Engineer: A tyrosine stands out at this site, on a helix near loops rich in proline and glycine. The target is a CoA-binding domain-containing protein from the Parcubacteria group.

Target sequence: MRAQDFIDKAYNYALVGATTNQAKYGYRVLKDLSDAGFNIVGVNPKYQEIDEIKIYPTLKEVPQKPEVVIFVVPPEVGVKMLDEVAELGLKKVWFQPGAESEAIQAKAKEFKIEAMADGSCIMVARRNLGL

Starting minibinder: QNLLRRYTLEELFEIMTIEFSMFFEQVEDEPDPEKVERRFERRFARVVRRYRGQADPAFFERFERRIRRRLRRFLQ

Structure prediction before any mutation:
């Protein structure tokens, strides 16, 4: 899997782990992609909006089906959420540095979900692609 | 790693810093400092092993000094 298969400004993105806390990584990833012009929304049951970016309580409630789901949550949370990714027919996932695990890699393979889970950061990868 | 090139040193430093920002978020509610330290050492060893071929030892020593300063502040 190559980072360029996950990074396209025509894609819709959903970021699991979005937060209003500007010191936290979930906020930084959300803002980085939004400021760069990507179509991105957040997923977090605690919030409805972060800096004019829409936040939905669940992946199911995201109105435009995301081509890529980005995870910035602990691996034990993300591995459970792969069930929902599969149920919704979502095909591509990106686990941020520190959010990935061997269990996530094994489960994504089992579900035939394309996963970036090698420690790569989507912010660095998009900049490398000039996006 | 999508363009035959791995990372520049600046990118690598950024990615490794992000890894540890996520680590500190994941342990922020752990009350036992010795447990935090043990988990830190495991994560640090894994991250260094992942990137060992992309930079010289001096790079990893500089990163280590920075991130251990951050660990000390976290544990205060």
């Amino acid at each position: 899997m190559r980072a360029q298969d996950f990074i396209d400004k025509a894609y819709n993105y959903a970021l699991v782990g979005a937060t209003t806390n500007q010191a936290k990584y979930g906020y930084r990833v959300l803002k980085d992609l939004s400021d760069a012009g990507f179509n991105i929304v957040g997923v977090n049951p605690k919030y409805q909006e972060i800096d004019e970016i829409k936040i939905y309580p669940t992946l199911k409630e995201v109105p435009q089906k995301p081509e890529v789901v980005i995870f910035v949550v602990p691996p034990e949370v993300g591995v459970k959420m792969l069930d929902e990714v599969a149920e919704l027919g979502l095909k591509k996932v990106w686990f941020q540095p520190g959010a990935e695990s061997e269990a996530i890699q094994a489960k994504a393979k089992e579900f035939k979900i394309e996963a970036m889970a090698d420690g790569s950061c989507i912010m660095v990868a998009r900049r490398n692609l000039g996006l | 790693q999508n363009l035959l090139r791995r990372y520049t040193l600046e990118e690598l430093f950024e990615i490794m810093t992000i890894e540890f920002s996520m680590f500190f978020e994941q342990v922020e509610d752990e009350p036992d400092p010795e447990k935090v330290e043990r988990r830190f050492e495991r994560r640090f060893a894994r991250v260094v092993r992942r990137y060992r071929g992309q930079a010289d030892p001096a790079f990893f020593e500089r990163f280590e000094r920075r991130i251990r300063r951050r660990l000390r502040r976290f544990l205060q």

Analyst: That is the target's Y25, which the binder faces with its first helix. Every structure and outcome here is a computed prediction, not a laboratory measurement.

Engineer: Can I order N2T/R50Y without risking binding?

Analyst: No, predicted binding drops sharply. The binder's N2, in a loop, only grazes the target, but its R50, on helix 2, forms a salt bridge with target E100 and rests against D118. Losing that positive charge may matter, though the variant has no reliable pose to inspect.

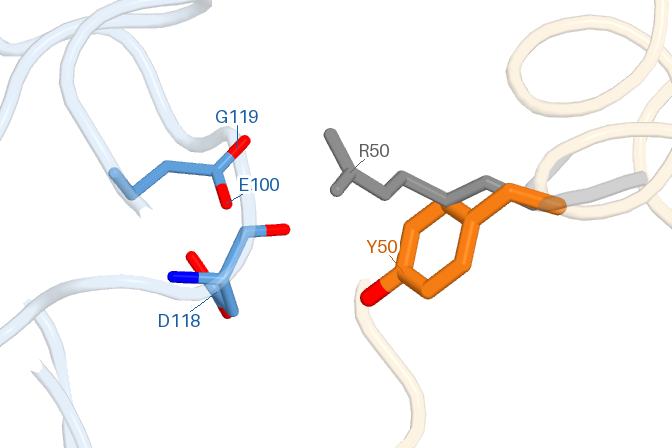
R50Y overlaid on the earlier pose near target E100 and D118, with the old side chain gray, the new orange and target residues blue. Each close-up shows one of several predicted models, with close polar atoms joined by dashes; only those that persist from model to model count as bonds in the text.

Engineer: Does E14L/Q26S loosen the binder's hold?

Analyst: No, the modelled hold becomes firmer, making this the current lead. On helix 1, position 14 trades contact with target V124 and a salt bridge to R127 for leucine packing against target Y25. S26 still touches target P74 but loses glutamine's hydrogen bond to the G98 backbone. Nonpolar packing plausibly outweighs the lost polar bonds, though neither substitution is tested alone.

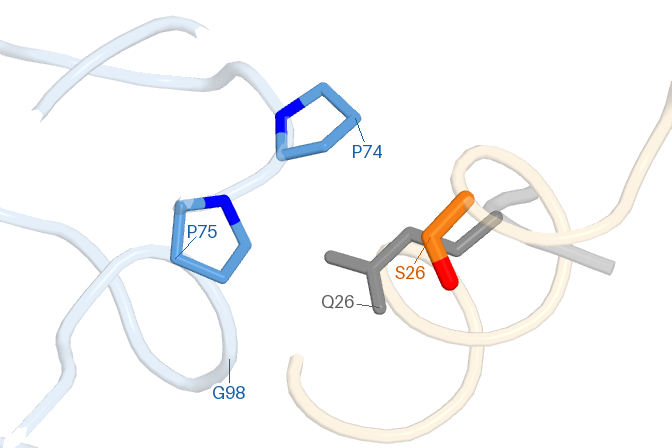
Q26S beside target P74, P75 and G98.

Engineer: Would one expect E11R/L14K to bind less well than the current lead?

Analyst: Yes, far weaker binding is expected. The binder adopts a different pose, with R11 hydrogen-bonding to target N128 where E11 lay against V124. K14 finds no steady partner, suggesting that lysine is a poor replacement for leucine beside target Y25.

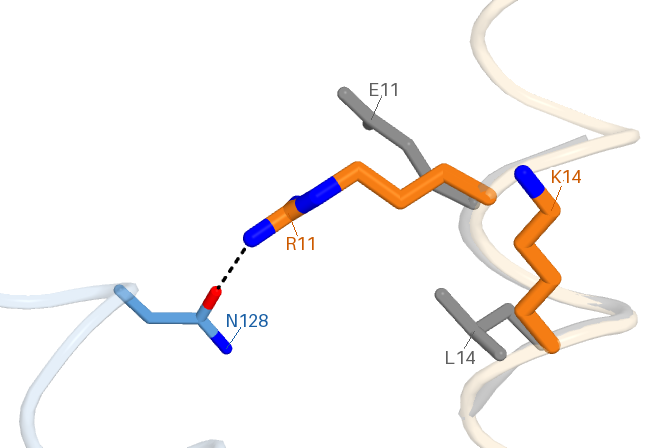
E11R/L14K near target N128, with the old binder overlaid on the new pose.

Engineer: Say we build in R5E/E25S. Gain, loss or no real change?

Analyst: A large predicted loss, with no dependable pose. The binder's loop residue R5 has no steady target contact, while its E25 lies against target K24. Both substitutions alter charge, but the contacts don't settle the cause.

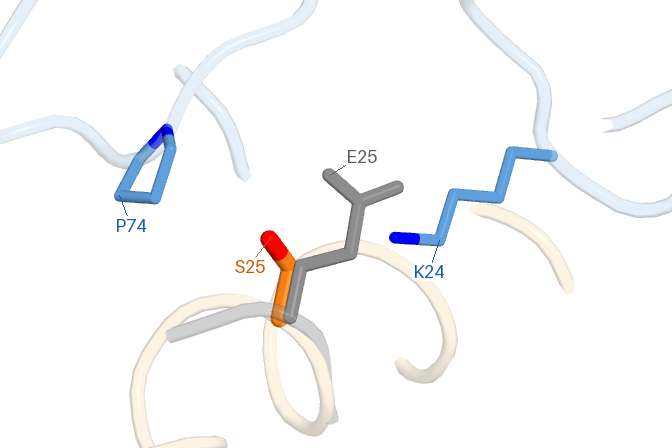
E25S overlaid on the earlier pose near target K24 and P74.

Engineer: Is I15Q/E19F safe to order?

Analyst: No, binding is predicted to fall steeply. Binder I15 lies against target P97 and V124, whereas Q15 hydrogen-bonds to the G119 and C121 backbone. F19 keeps P97 but loses glutamate's hydrogen bond to G98. The pose shifts and binder L14 leaves target Y25, so the new bonds may come at the expense of packing.

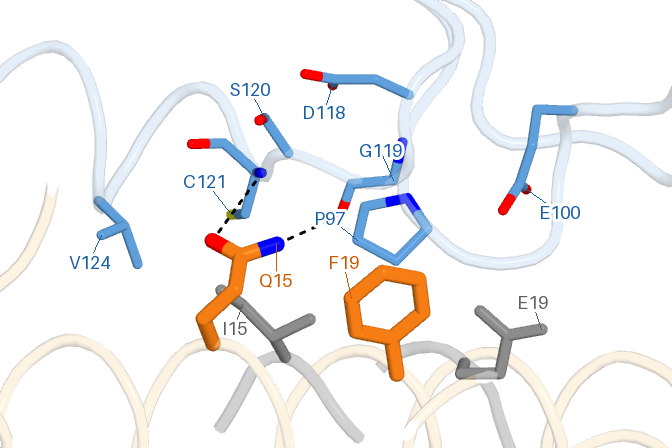
I15Q/E19F near target P97, G119, C121 and V124.

Engineer: Does E11V/R39K weaken the grip?

Analyst: Yes, the computed grip is much weaker, and no pose is trustworthy. Binder E11 rests on target V124, while R39, on helix 2, just brushes E76. Valine might seem suited to V124 and lysine keeps the charge, so the contacts leave this unexplained.

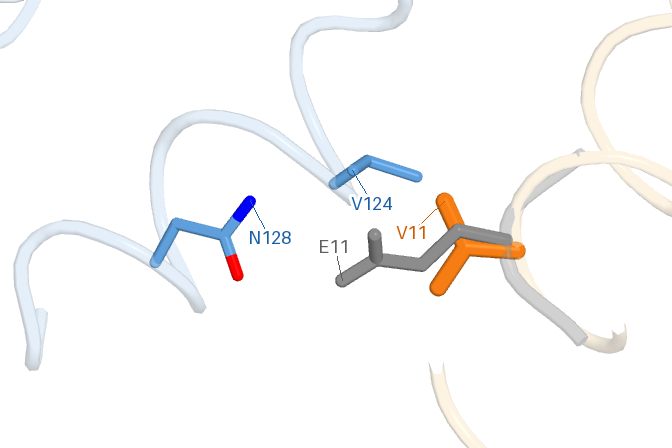
E11V overlaid on the earlier pose near target V124 and N128.

Engineer: Should we expect poorer binding from E19T/M22I?

Analyst: No, better binding is predicted, and both substitutions join the current lead. Binder T19 stays against target P97 and G98, giving up a backbone hydrogen bond but removing a negative charge near target E100. I22 keeps V72 and G98, exchanging V73 and P74 for A99. Less repulsion and a snugger fit could each contribute. Elsewhere, binder T17 gains target Y25, and binder E25 moves from K24 to P74.

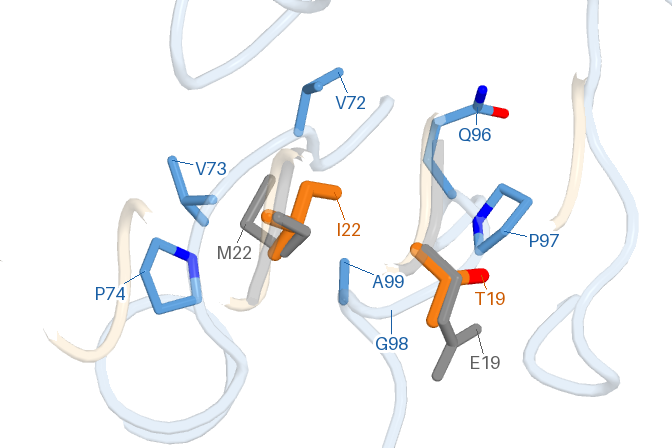
E19T/M22I beside target V72, P97, G98 and A99.

Engineer: Suppose we introduce R5D/E11R. Which way does binding go?

Analyst: Far down, by prediction, with no credible pose. In the current lead, R5 skims target N128 and E11 rests on V124. Both charges reverse, and either reversal could be responsible.

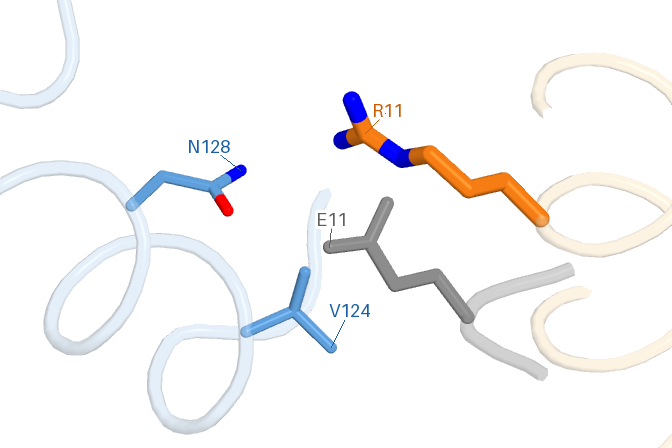
E11R near target V124 and N128.

Engineer: Can I order Q1N/E25D without losing binding?

Analyst: Yes, predicted binding holds about steady, so the current lead stays. Binder position 1 has no steady target contact either way. D25 keeps target P74 and adds a salt bridge to K24, perhaps too exposed to water to add much.

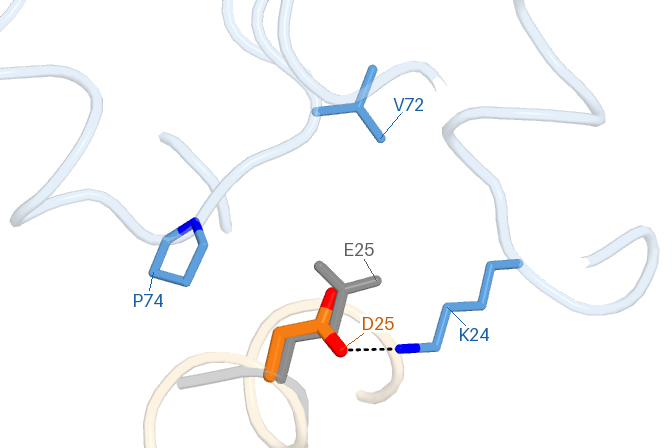
E25D beside target K24 and P74.

Engineer: Does S21D/E25D reduce the hold?

Analyst: No, the modelled hold is essentially unchanged, and the current lead remains. Binder S21 touches target Y25. D21 keeps that contact and adds hydrogen bonds and a salt bridge around K24 and Y25, while binder D25 again pairs with K24. The cost of stripping water from these charges may cancel their benefit.

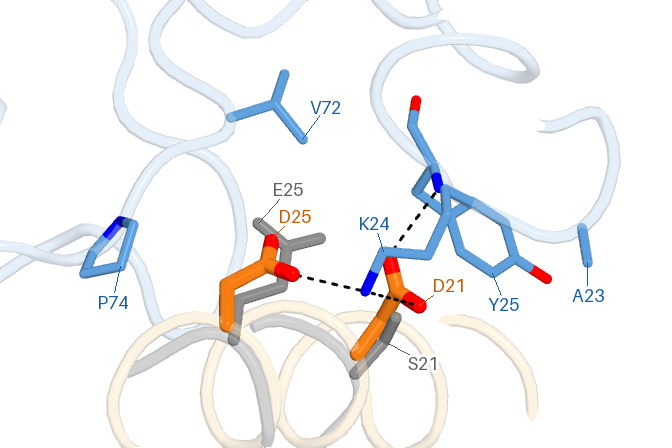
S21D/E25D near target K24, Y25 and P74.

Engineer: Would S21D/R50F be expected to bind less well?

Analyst: Yes, weaker binding is expected. Binder D21 now touches only target Y25. R50 hydrogen-bonds to the target's D118 backbone, which phenylalanine's side chain cannot do, and F50 hardly reaches it. Since S21D is tolerated alongside E25D, R50F is the likelier cause.

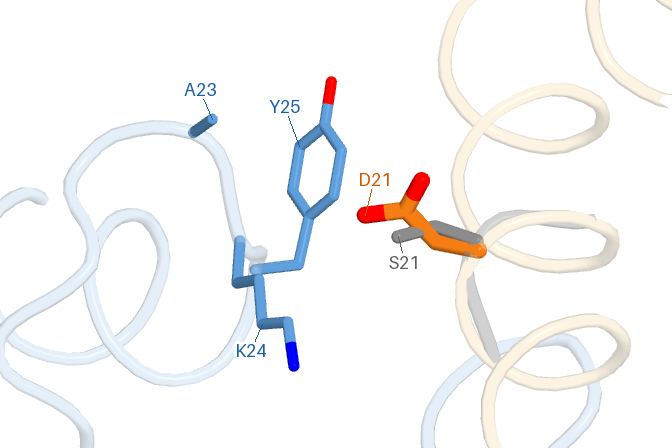
S21D near target A23, K24 and Y25.

Engineer: Say we engineer in E25Y/R43F. Gain, loss or neither?

Analyst: A large computed loss. The binder's new tyrosine extends beyond target P74 to the target's T19, Q22 and V73, while position 43, on helix 2, loses its faint touch on G98. Binder L14 also leaves target Y25, so the added contact may disturb the helix's seating.

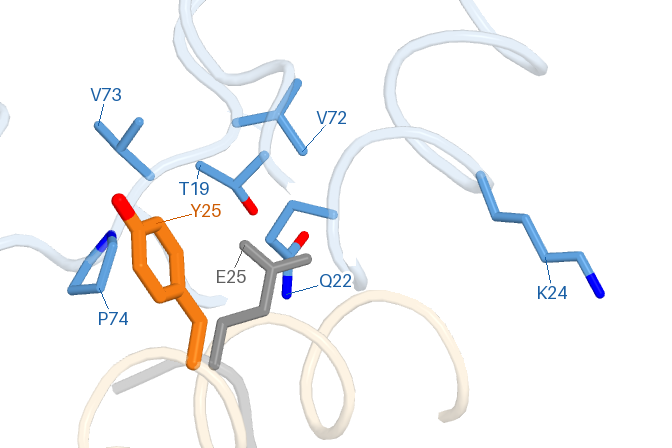
E25Y near target T19, Q22, V73 and P74.

Engineer: Could I order L14F/T17K and keep the binding?

Analyst: No, predicted binding drops. Binder F14 keeps target Y25 and adds M123 and V124, but K17 only grazes the tyrosine that T17 packs against, and binder E25 loses P74. The larger ring may nudge the helix, or lysine may fit poorly.

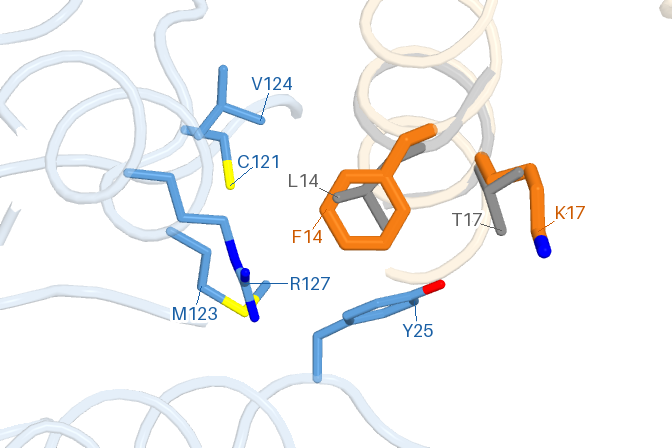
L14F/T17K near target Y25, M123 and V124.

Engineer: Does E25M/S26Y slacken the hold?

Analyst: Yes, the predicted hold is reduced. Both binder positions still touch target P74, and Y26 also reaches E76. The contacts don't explain the decline, though the lost negative charge or the added bulk could matter.

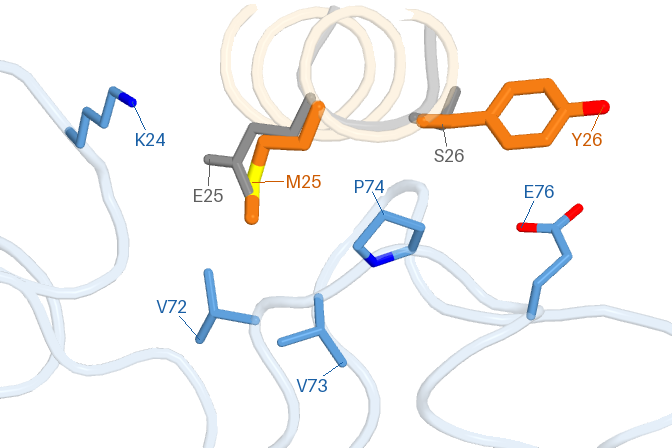
E25M/S26Y near target P74 and E76.

Engineer: Is E11L/I18N predicted to bind less well than the current lead?

Analyst: Yes, much weaker binding is predicted. Binder I18 sits among target Y25, P97 and C121. N18 leaves the latter two and hydrogen-bonds to the A23 and Y25 backbone, while L11 scarcely reaches V124. The pose shifts, probably in part because a polar amide cannot replace isoleucine in that nonpolar niche.

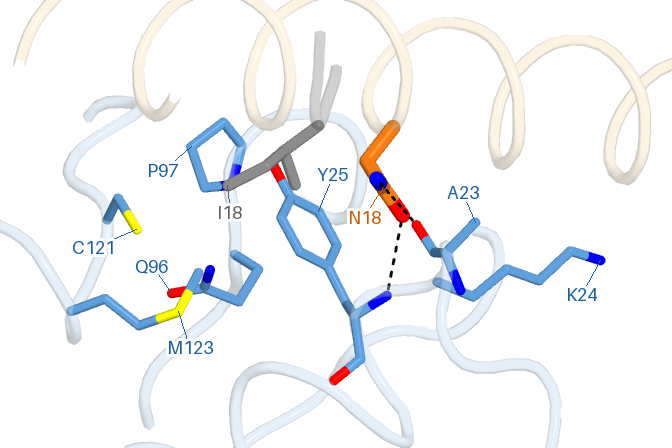
I18N near target A23, Y25, P97 and C121.

Engineer: Suppose we make R5L/L14M. Better, worse or level?

Analyst: Worse, in the prediction. Binder position 5 loses its faint contact with target N128, and M14 lies against M123 in place of Y25. Methionine is nonpolar too, so shape may matter here, although R5L could share the blame.

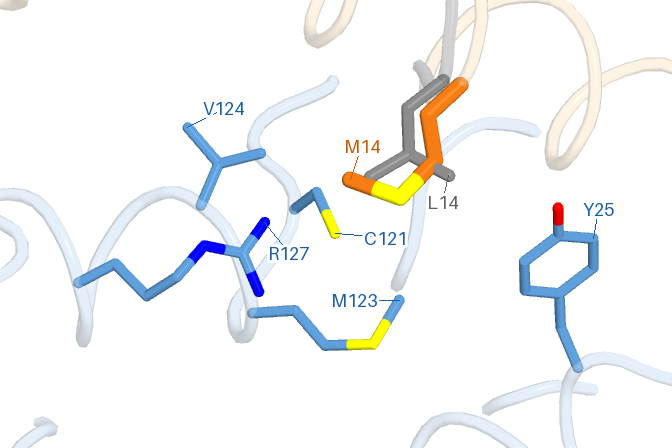
L14M near target Y25 and M123.

Engineer: Can I order L14Q/T19L with binding intact?

Analyst: No, modelled binding falls heavily. Binder position 14 loses target Y25, position 19 loses P97 and G98, and neither finds a steady replacement as the pose shifts. Glutamine may be too polar for the first spot and leucine the wrong shape for the second.

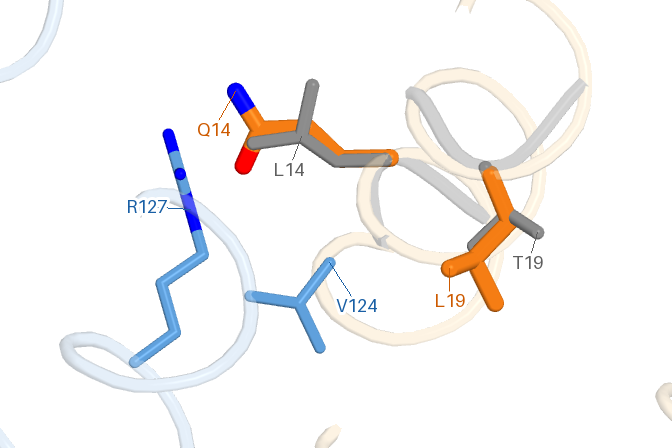
L14Q/T19L near target V124 and R127, with the old binder overlaid on the new pose.

Engineer: Does I18L/I22V cost the binder any grip?

Analyst: Yes, a great deal of predicted grip. Binder L18 keeps target Y25 but loses P97 and C121, while V22 keeps G98 but loses V72 and A99. Both remain nonpolar, which suggests that branching and length matter at these positions.

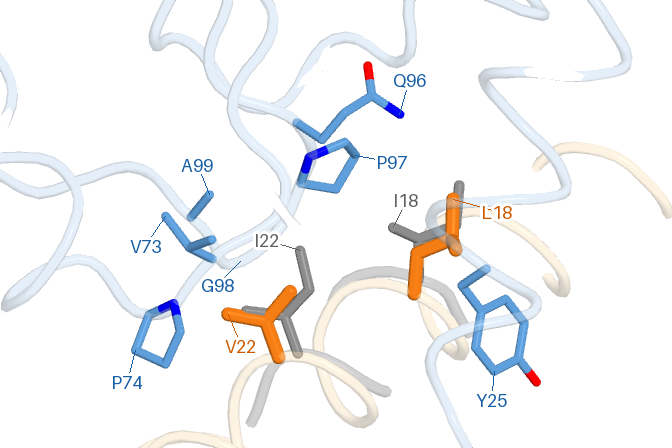
I18L/I22V near target Y25, P97, G98 and A99.

Engineer: Should I18Y/E25R be expected to bind less well?

Analyst: Yes, far less well, and the prediction offers no convincing pose. Tyrosine may overfill the niche that binder I18 occupies between target Y25, P97 and C121. Arginine, replacing the binder glutamate beside P74, might also repel target K24.

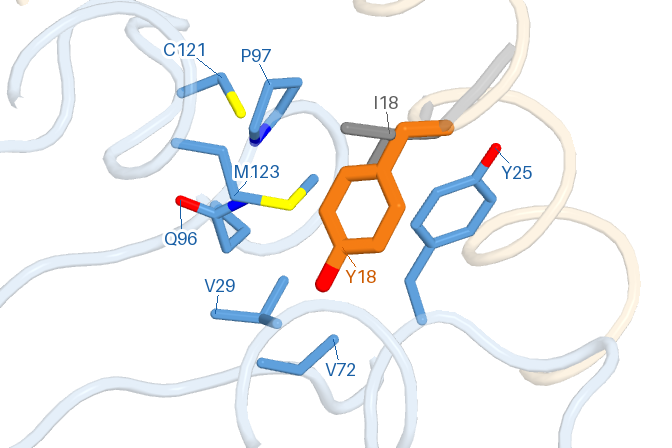
I18Y overlaid on the earlier pose near target Y25, P97 and C121.

Engineer: Which design comes out best overall?

Analyst: The one carrying E14L/E19T/M22I/Q26S. It has a confidently modelled interface and is predicted to bind far better than the start.

Its sequence is: QNLLRRYTLEELFLIMTITFSIFFESVEDEPDPEKVERRFERRFARVVRRYRGQADPAFFERFERRIRRRLRRFLQ

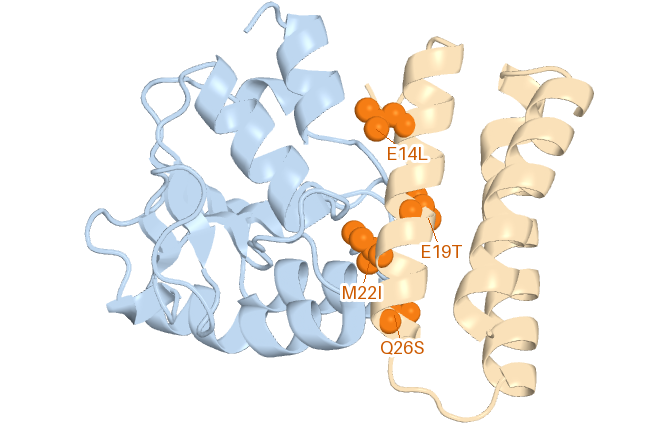
The whole final complex, with the target pale blue, the binder pale orange and side chains that differ from the start as orange spheres.

Engineer: So what does this target want from a binder?

Analyst: The predictions favor a closely fitted, largely nonpolar face on helix 1, though paired substitutions leave individual credit uncertain. Binder I18 sits at its center, among target Y25, P97 and C121, with L14, T17 and S21 also against that tyrosine. Along the target's loops, they favor isoleucine at binder 15 against P97, small uncharged threonine at 19 against P97 and G98, and isoleucine at 22 against V72, G98 and A99.

At the edges, they favor serine at binder 26 and either acidic residue at 25 beside target P74, glutamate at 11 against V124, and arginine at 50 near D118. They discourage polar replacements at 14, 15 and 18, added aromatic bulk, and treating nonpolar residues as interchangeable. Extra hydrogen bonds and salt bridges bring no clear predicted gain, so preserving the packing around target Y25 and P97 comes first.